Researcher: A lysine on a target loop meets this nanobody with both its charge and its backbone. The target is a thiamine phosphate synthase/TenI domain-containing protein from Paenibacillus.

Target sequence: MKPEFELELHVISPSSSPSDWIPIFSTLWPYTTAVHIRDKISNVKEIEQFINTLILHHIPVSKIGLNRQEDLVYEYEPAILQIGMKELYQIESLKSSMTRRGITKTRIGVSVHSLQEAKQAEHLGADFLLYGHIYPSSSKPGAAPRGVVSLQRVCMEVHIPVIAIGGIKPTDIDELVNAGASGIAVISGVMNAADPLGAVQEYHQALCRYGPIK

Starting nanobody: QVQLVESGGGLVQAGGSLRLACIASGRTDIIETMAWFRQAPGKEREFVAAIDVAYGFPYYGESVKGRFTISRDNAKNTVYLQMNRLKPEDTAVYFCAAFDDDADNITRPSEVNFWGQGTQVTVSS

A model of the two together, with the target as the first chain:
Amino acid sequence: MKPEFELELHVISPSSSPSDWIPIFSTLWPYTTAVHIRDKISNVKEIEQFINTLILHHIPVSKIGLNRQEDLVYEYEPAILQIGMKELYQIESLKSSMTRRGITKTRIGVSVHSLQEAKQAEHLGADFLLYGHIYPSSSKPGAAPRGVVSLQRVCMEVHIPVIAIGGIKPTDIDELVNAGASGIAVISGVMNAADPLGAVQEYHQALCRYGPIK
Amino acid sequence: QVQLVESGGGLVQAGGSLRLACIASGRTDIIETMAWFRQAPGKEREFVAAIDVAYGFPYYGESVKGRFTISRDNAKNTVYLQMNRLKPEDTAVYFCAAFDDDADNITRPSEVNFWGQGTQVTVSS
């Protein structure tokens, strides 16, 4: 089966220990569509410092995603601004402000958890969706996880890329692509691996069976 | 719906230790982070510690860093708070909390999706 979009691979930082995840990002970013700074404790000044450190490690801003730090979008023009449903009604205003400032390459991703949220986010101008969790820890062995069925429904009903997240292993990728996912996002499967570079290469190789990564 | 049930509170002398537990049940698949907050009489709820479900990295409030340890048993959907070298200032109701992935900052009580009922910790001098 050939996907409608080039497949995407996203790696998301853990919220702590930048001394650990920044060097890891510097080795693995070429295998990804984007590496995401997702920090739920740090203030905006600390996040700016993380971005500057990634740039010093030669990670291009075209490979960096930010979480809900829209003012930093105007300073850096990253690949992605990731937002939630709480910011959904701000998308039009954000895109207008970005256009006014000459920012044309940043995609707005929206994190969604249901078909209704996915359709609403598409209607209001999301550029892609992050949909999860697909494989929660309580999923039964041998049964199709309920998240994959819901993912398939979302992918049938929206016409923007849908990126799956939550508990994804390289061996799951064929199932997700067959459901209509346009890519995956991973945190612990890469960042908590004994060999993060080797882990990201496994995900990358599995996705590349369907064509080049976006 | 998520339910959180705390246990392990009680009375302890200053310098002592307690271990709190919080068991999550229901739709635990939507939980990204579990945390402990506390509320002393007449005060607002204060962040104590948190742990990511998927990654397992702990976070600590400044006043408890080095004395408290948060941990998780994924098989039991249980989070523990080991509280050592307790001080009278640690006297509070301790609340288990859970966040989905839409939280901006896990130290803010207003961002909590699910609260436990709380367990009293009293540290006597």
């Amino acid at each position: 089966m050939k996907p409608e979009f080039e497949l995407e691979l996203h790696v998301i930082s853990p919220s702590s220990s930048p001394s650990d995840w920044i060097p890891i990002f510097s080795t693995l970013w070429p295998y990804t569509t984007a590496v995401h700074i997702r920090d739920k404790i740090s203030n905006v000044k600390e996040i700016e410092q993380f971005i500057n450190t990634l740039i010093l490690h030669h990670i291009p801003v075209s490979k960096i995603g930010l979480n809900r730090q829209e003012d930093l979008v105007y300073e850096y023009e990253p690949a992605i601004l990731q937002i939630g449903m709480k910011e959904l009604y701000q998308i039009e205003s954000l895109k207008s402000s970005m256009t006014r400032r000459g920012i044309t390459k940043t995609r707005i991703g929206v994190s969604v958890h249901s078909l209704q949220e996915a359709k609403q986010a598409e209607h209001l101008g999301a550029d892609f969706l992050l949909y999860g969790h697909i494989y929660p820890s309580s999923s039964k062995p041998g049964a199709a996880p309920r998240g994959v069925v819901s993912l398939q429904r979302v992918c049938m009903e929206v016409h923007i890329p849908v990126i799956a997240i939550g508990g994804i292993k390289p061996t799951d990728i064929d199932e997700l692509v067959n459901a209509g996912a346009s890519g995956i996002a991973v945190i612990s499967g890469v960042m908590n691996a004994a060999d993060p570079l080797g882990a990201v290469q496994e995900y990358h190789q599995a996705l590349c069976r369907y064509g080049p990564i976006k | 719906q998520v339910q959180l049930v705390e246990s392990g509170g009680g009375l302890v002398q200053a310098g002592g230790s307690l271990r709190l537990a919080c068991i999550a049940s229901g739709r635990t698949d939507i939980i990204e982070t579990m945390a402990w907050f506390r509320q002393a009489p007449g005060k607002e709820r204060e962040f104590v510690a948190a742990i990511d479900v998927a990654y397992g990295f702990p976070y600590y409030g400044e006043s408890v860093k080095g004395r408290f340890t948060i941990s998780r048993d994924n098989a039991k959907n249980t989070v523990y708070l080991q509280m050592n070298r307790l001080k009278p200032e640690d006297t509070a109701v301790y609340f288990c909390a859970a966040f989905d992935d839409d939280a901006d900052n896990i130290t803010r009580p207003s961002e909590v999706n699910f609260w436990g009922q709380g367990t009293q910790v009293t540290v006597s001098s």

How is that lysine held?

Modeller: Numbering each chain sequentially, it is Lys40. The binder's Glu32, in CDR1, forms salt bridges with it and Arg38, while Ile106, in CDR3, hydrogen-bonds to its backbone. Elsewhere, CDR2 aromatics rest on target serines. All structures and binding changes here are computed, and none is confirmed by measurement.

Researcher: What does A54D do in CDR2?

Modeller: It is expected to enhance affinity over the start. Alanine has no steady partner, whereas aspartate hydrogen-bonds to the target's His133. Other contacts rearrange too, so that bond may be only part of the reason. This mutant becomes the running best.

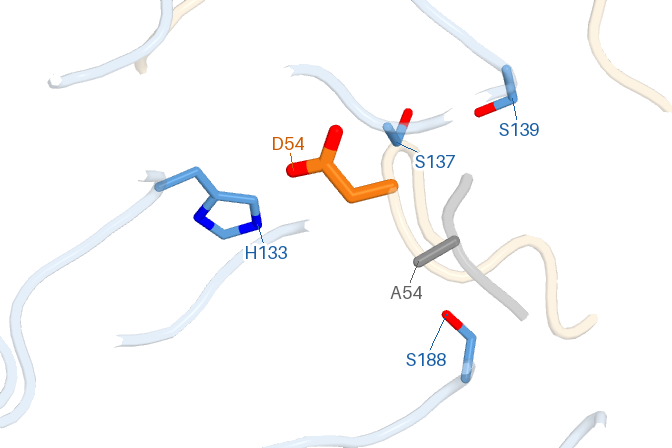
A54D near target His133 and Ser137, with the old side chain gray, the new one orange and target residues blue. Each close-up shows one of several predicted models, with close polar atoms joined by dashes; the text follows the consensus of the predictions, so the two can differ.

Researcher: And D102S, in CDR3?

Modeller: Computed binding goes down. Asp102 forms a salt bridge with the target's Arg68 and hydrogen-bonds to Met85 and Lys86, while serine merely rests against Lys86. Those losses apparently outweigh relief from the nearby negative charge of target Glu87.

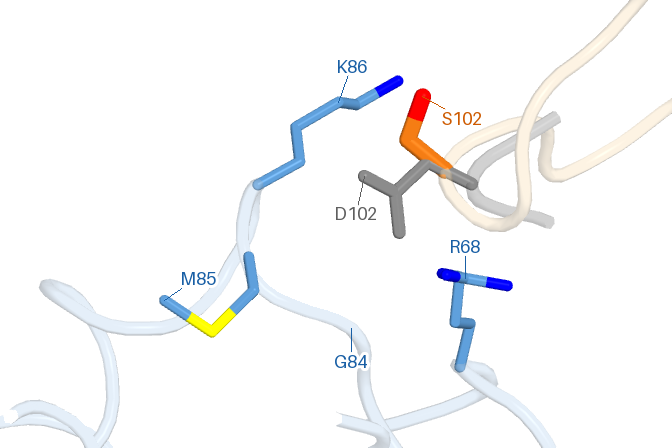
D102S beside target Arg68, Met85 and Lys86.

Researcher: What about reversing a CDR3 charge with D104R?

Modeller: The modelled interface improves. Aspartate only grazes the target, but arginine lies along its Arg68 and forms salt bridges with Glu70 and Glu87. Reaching both acids seems to repay the cost of approaching another positive charge. Arg104 joins Asp54 in the running best.

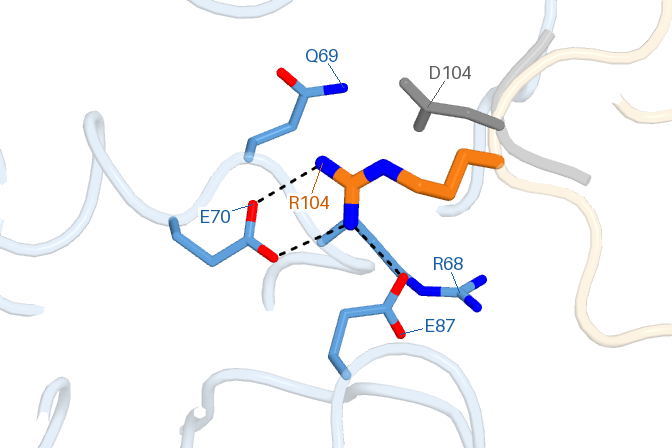
D104R among target Arg68, Glu70 and Glu87.

Researcher: How does D52N/Y59H fare in CDR2?

Modeller: It is a better predicted binder, and both mutations carry forward. Asn52 touches the target's Ser15, where aspartate had no steady contact. His59 keeps tyrosine's contact with Ile41 but gives up Ser15 and Ser16, while the binder's Phe57 gains Ser15. Neither mutation can be credited separately.

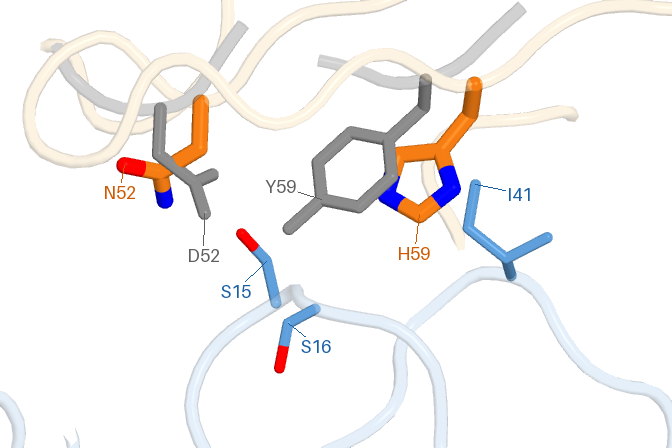
D52N/Y59H near target Ser15, Ser16 and Ile41.

Researcher: Does I106L matter?

Modeller: Computed binding is essentially unchanged. Leucine keeps isoleucine's backbone hydrogen bond to target Lys40 and its packing against Lys40 and Ile41, so either hydrophobic shape seems to fit. The running best retains Ile106.

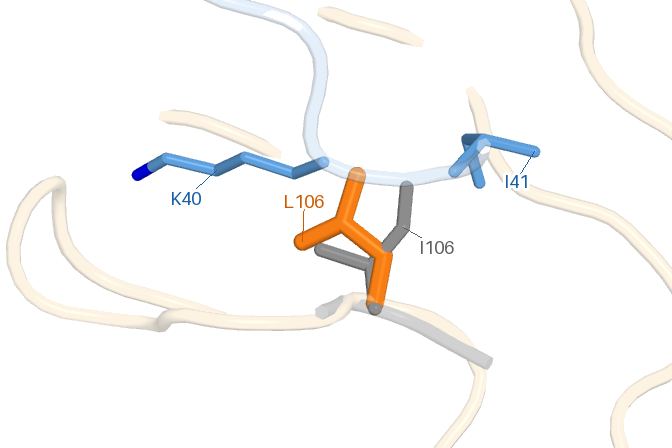
I106L against target Lys40 and Ile41.

Researcher: What happens with N113Q, late in the binder's CDR3?

Modeller: The modelled interface deteriorates sharply. Neither amide has a steady target contact, yet the pose shifts and the binder's Phe57 leaves target Ser17. Asn113 may support the loop's shape, though its contacts offer no explanation.

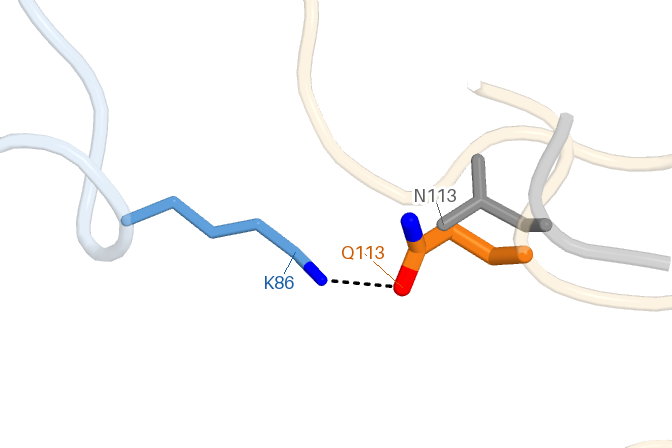
N113Q with target Lys86 nearby.

Researcher: And N52E?

Modeller: It is expected to reduce affinity greatly. Asparagine simply touches target Ser15, and glutamate adds hydrogen bonds to it. However, the binder's Phe57 loses Ser15 and its Asp101 loses a backbone bond to Arg38. The longer, charged side chain may unsettle its neighbours.

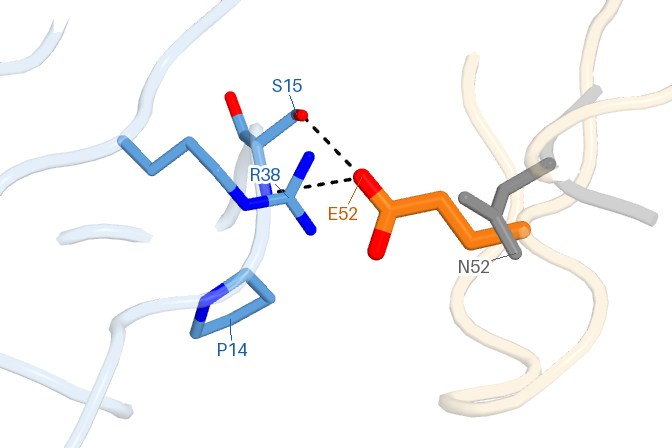
N52E near target Pro14, Ser15 and Arg38.

Researcher: R104K keeps the positive charge. What follows?

Modeller: Computed binding falls. Lysine still lies against target Arg68 and pairs with Glu70, but loses Glu87. Arginine's broad, forked tip is probably better able to span both acids.

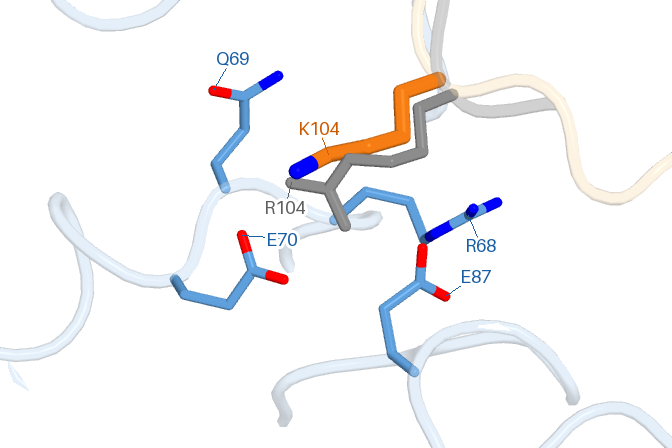
R104K among target Arg68, Glu70 and Glu87.

Researcher: What about I106E, beside the target's Lys40?

Modeller: That is expected to hurt. The backbone bond and packing with Lys40 survive, but no salt bridge appears and contact with Ile41 disappears. Since leucine preserves that contact, the position seems to favor hydrophobic bulk.

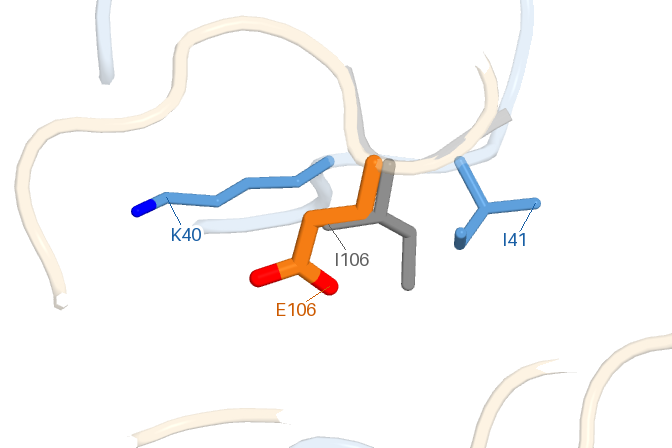
I106E beside target Lys40 and Ile41.

Researcher: How does N52I/D54N compare with the running best?

Modeller: It is a poorer predicted binder. Ile52 touches target Ser15 as asparagine does, and position 54 now only brushes Ser137 with either side chain. The binder's Phe57 loses Ser17, but the contacts don't reveal which mutation is responsible.

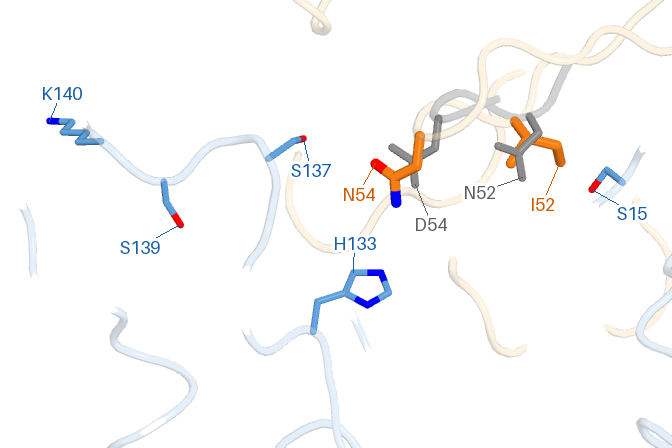
N52I/D54N near target Ser15, His133 and Ser137.

Researcher: And D101S/R104K in CDR3?

Modeller: Computed binding drops steeply. Lys104 again misses target Glu87, while Ser101 keeps aspartate's hydrogen bonds to Arg38, Lys40 and His113. The drop exceeds that of R104K alone, suggesting that Asp101 offers something more, perhaps negative charge in basic surroundings.

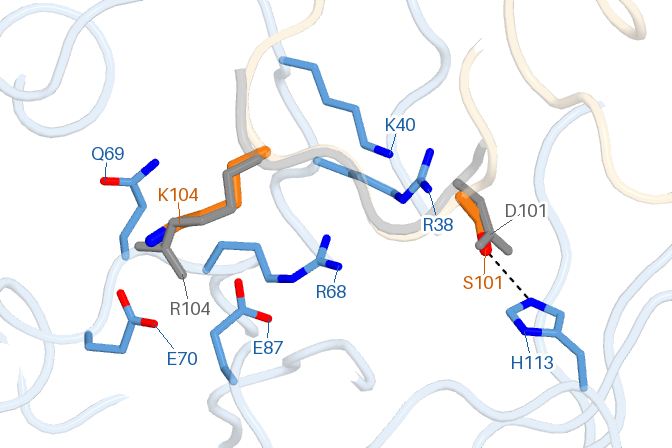
D101S/R104K near target Arg38, Lys40, Glu70, Glu87 and His113.

Researcher: What does H59W/D102Q do?

Modeller: It is expected to hurt badly, and the mutant has no reliable pose from which to read new contacts. Glutamine removes the charge that pairs Asp102 with target Arg68, and tryptophan adds bulk where His59 meets Ile41. Either could contribute.

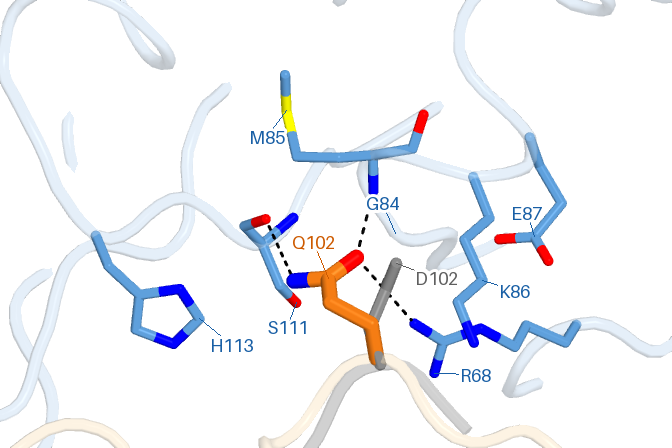
The D102Q part of H59W/D102Q, with target Arg68, Met85 and Lys86.

Researcher: H59Y/R104D restores two starting residues. How does it fare?

Modeller: It is a much poorer predicted binder. Tyr59 regains target Ser15 and Ser16, while the binder's Phe57 trades Ser15 and Ser17 for Pro14. Asp104 still touches Arg68 but loses both salt bridges. That is a plausible cause, though this pair cannot isolate it.

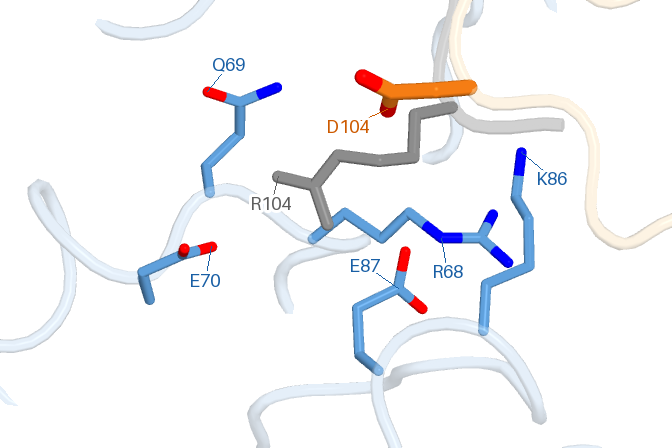
The R104D part of H59Y/R104D, with target Arg68, Glu70 and Glu87.

Researcher: And R104D alone?

Modeller: The modelled interface again deteriorates greatly, so the tyrosine isn't needed for a large loss. Aspartate retains only the contact with target Arg68. Short and negative, it cannot replace arginine's bridges to Glu70 and Glu87.

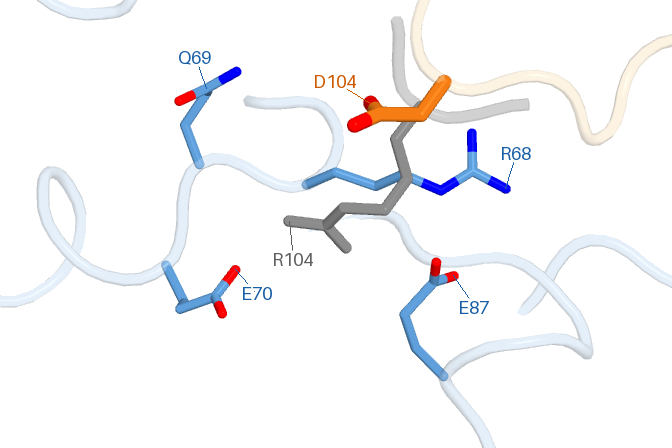
R104D among target Arg68, Glu70 and Glu87.

Researcher: What about D100G in CDR3?

Modeller: It is expected to reduce affinity. Both residues hardly reach target Lys40. The binder's Asn105 gains a hydrogen bond to Ile41, but its Phe57 loses Ser17 and its Arg104 stops packing against Glu87. Glycine may loosen the loop.

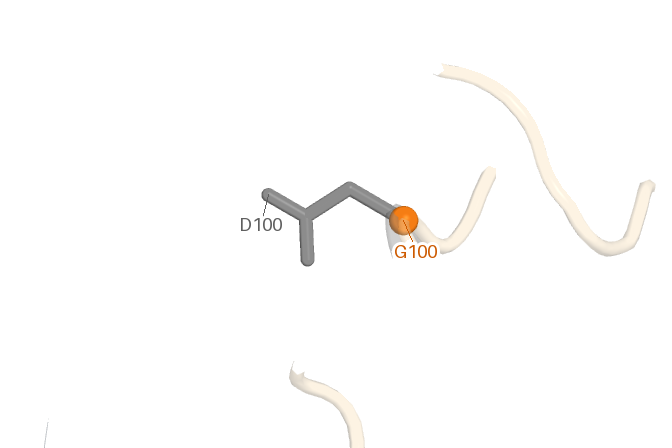
D100G, with no target residue close enough to draw.

Researcher: What does N113W do to the binder?

Modeller: Computed binding goes down. Tryptophan, like asparagine, finds no steady target partner, and the binder's Phe57 loses Ser17, as it does with glutamine. The effect appears indirect, and its cause is unclear.

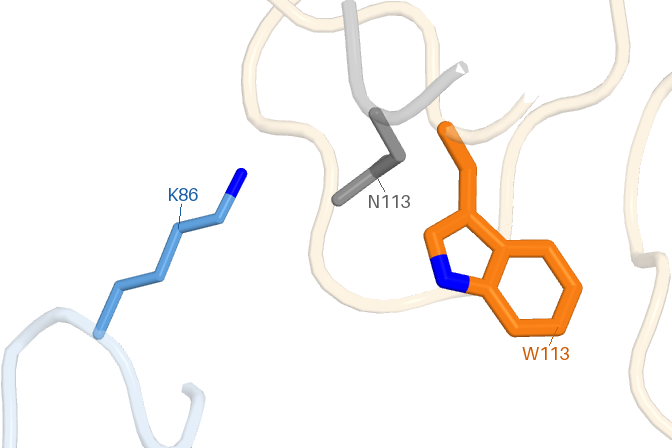
N113W with target Lys86 nearby.

Researcher: And N105Y in CDR3?

Modeller: The result is a far poorer predicted binder, with no dependable pose. Asn105 only skims the target's Lys40, Ile41 and Ser42. An aromatic ring might crowd that loop or distort CDR3, but this is conjecture.

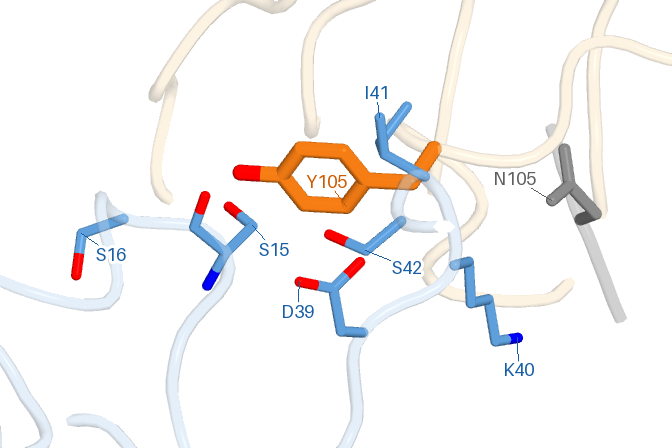
N105Y laid onto the running best's pose, near target Lys40, Ile41 and Ser42.

Researcher: Which design comes out best overall?

Modeller: The one carrying D52N/A54D/Y59H/D104R. It is a far better predicted binder than the start, and its interface is modelled with confidence.

Final nanobody: QVQLVESGGGLVQAGGSLRLACIASGRTDIIETMAWFRQAPGKEREFVAAINVDYGFPHYGESVKGRFTISRDNAKNTVYLQMNRLKPEDTAVYFCAAFDDDARNITRPSEVNFWGQGTQVTVSS

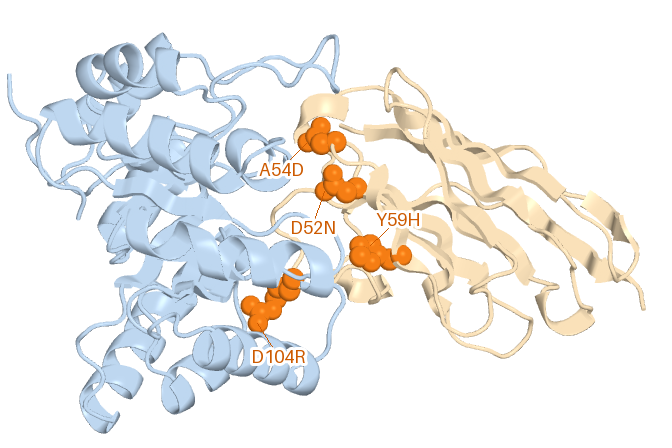
The final complex, with the target pale blue, the binder pale orange and side chains that differ from the start as orange spheres.

Researcher: So what does this target want from a binder?

Modeller: The predictions favor acids facing its basic residues: the binder's Glu32 at Arg38 and Lys40, Asp102 at Arg68, and Glu111 at Lys86, with Asp101 beside the target's His113. Binder position 104 favors the opposite charge, ideally an arginine spanning Glu70 and Glu87. Position 106 suits isoleucine or leucine against Lys40 and Ile41.

In CDR2, the predictions favor Asp54 over alanine, although its bond to His133 does not persist, and Asn52 together with His59. The aromatic rings of the binder's Tyr55 and Phe57 cover the target's Ile187 and Ser188 and its Ser15 to Ser17, respectively.

They argue against glutamate at binder positions 52 or 106, aspartate at 104, and removing the charge at 102. They also favor keeping the binder's Asp100, Asn105 and Asn113, where every replacement tried lowers computed binding even though these residues make little or no contact with the target.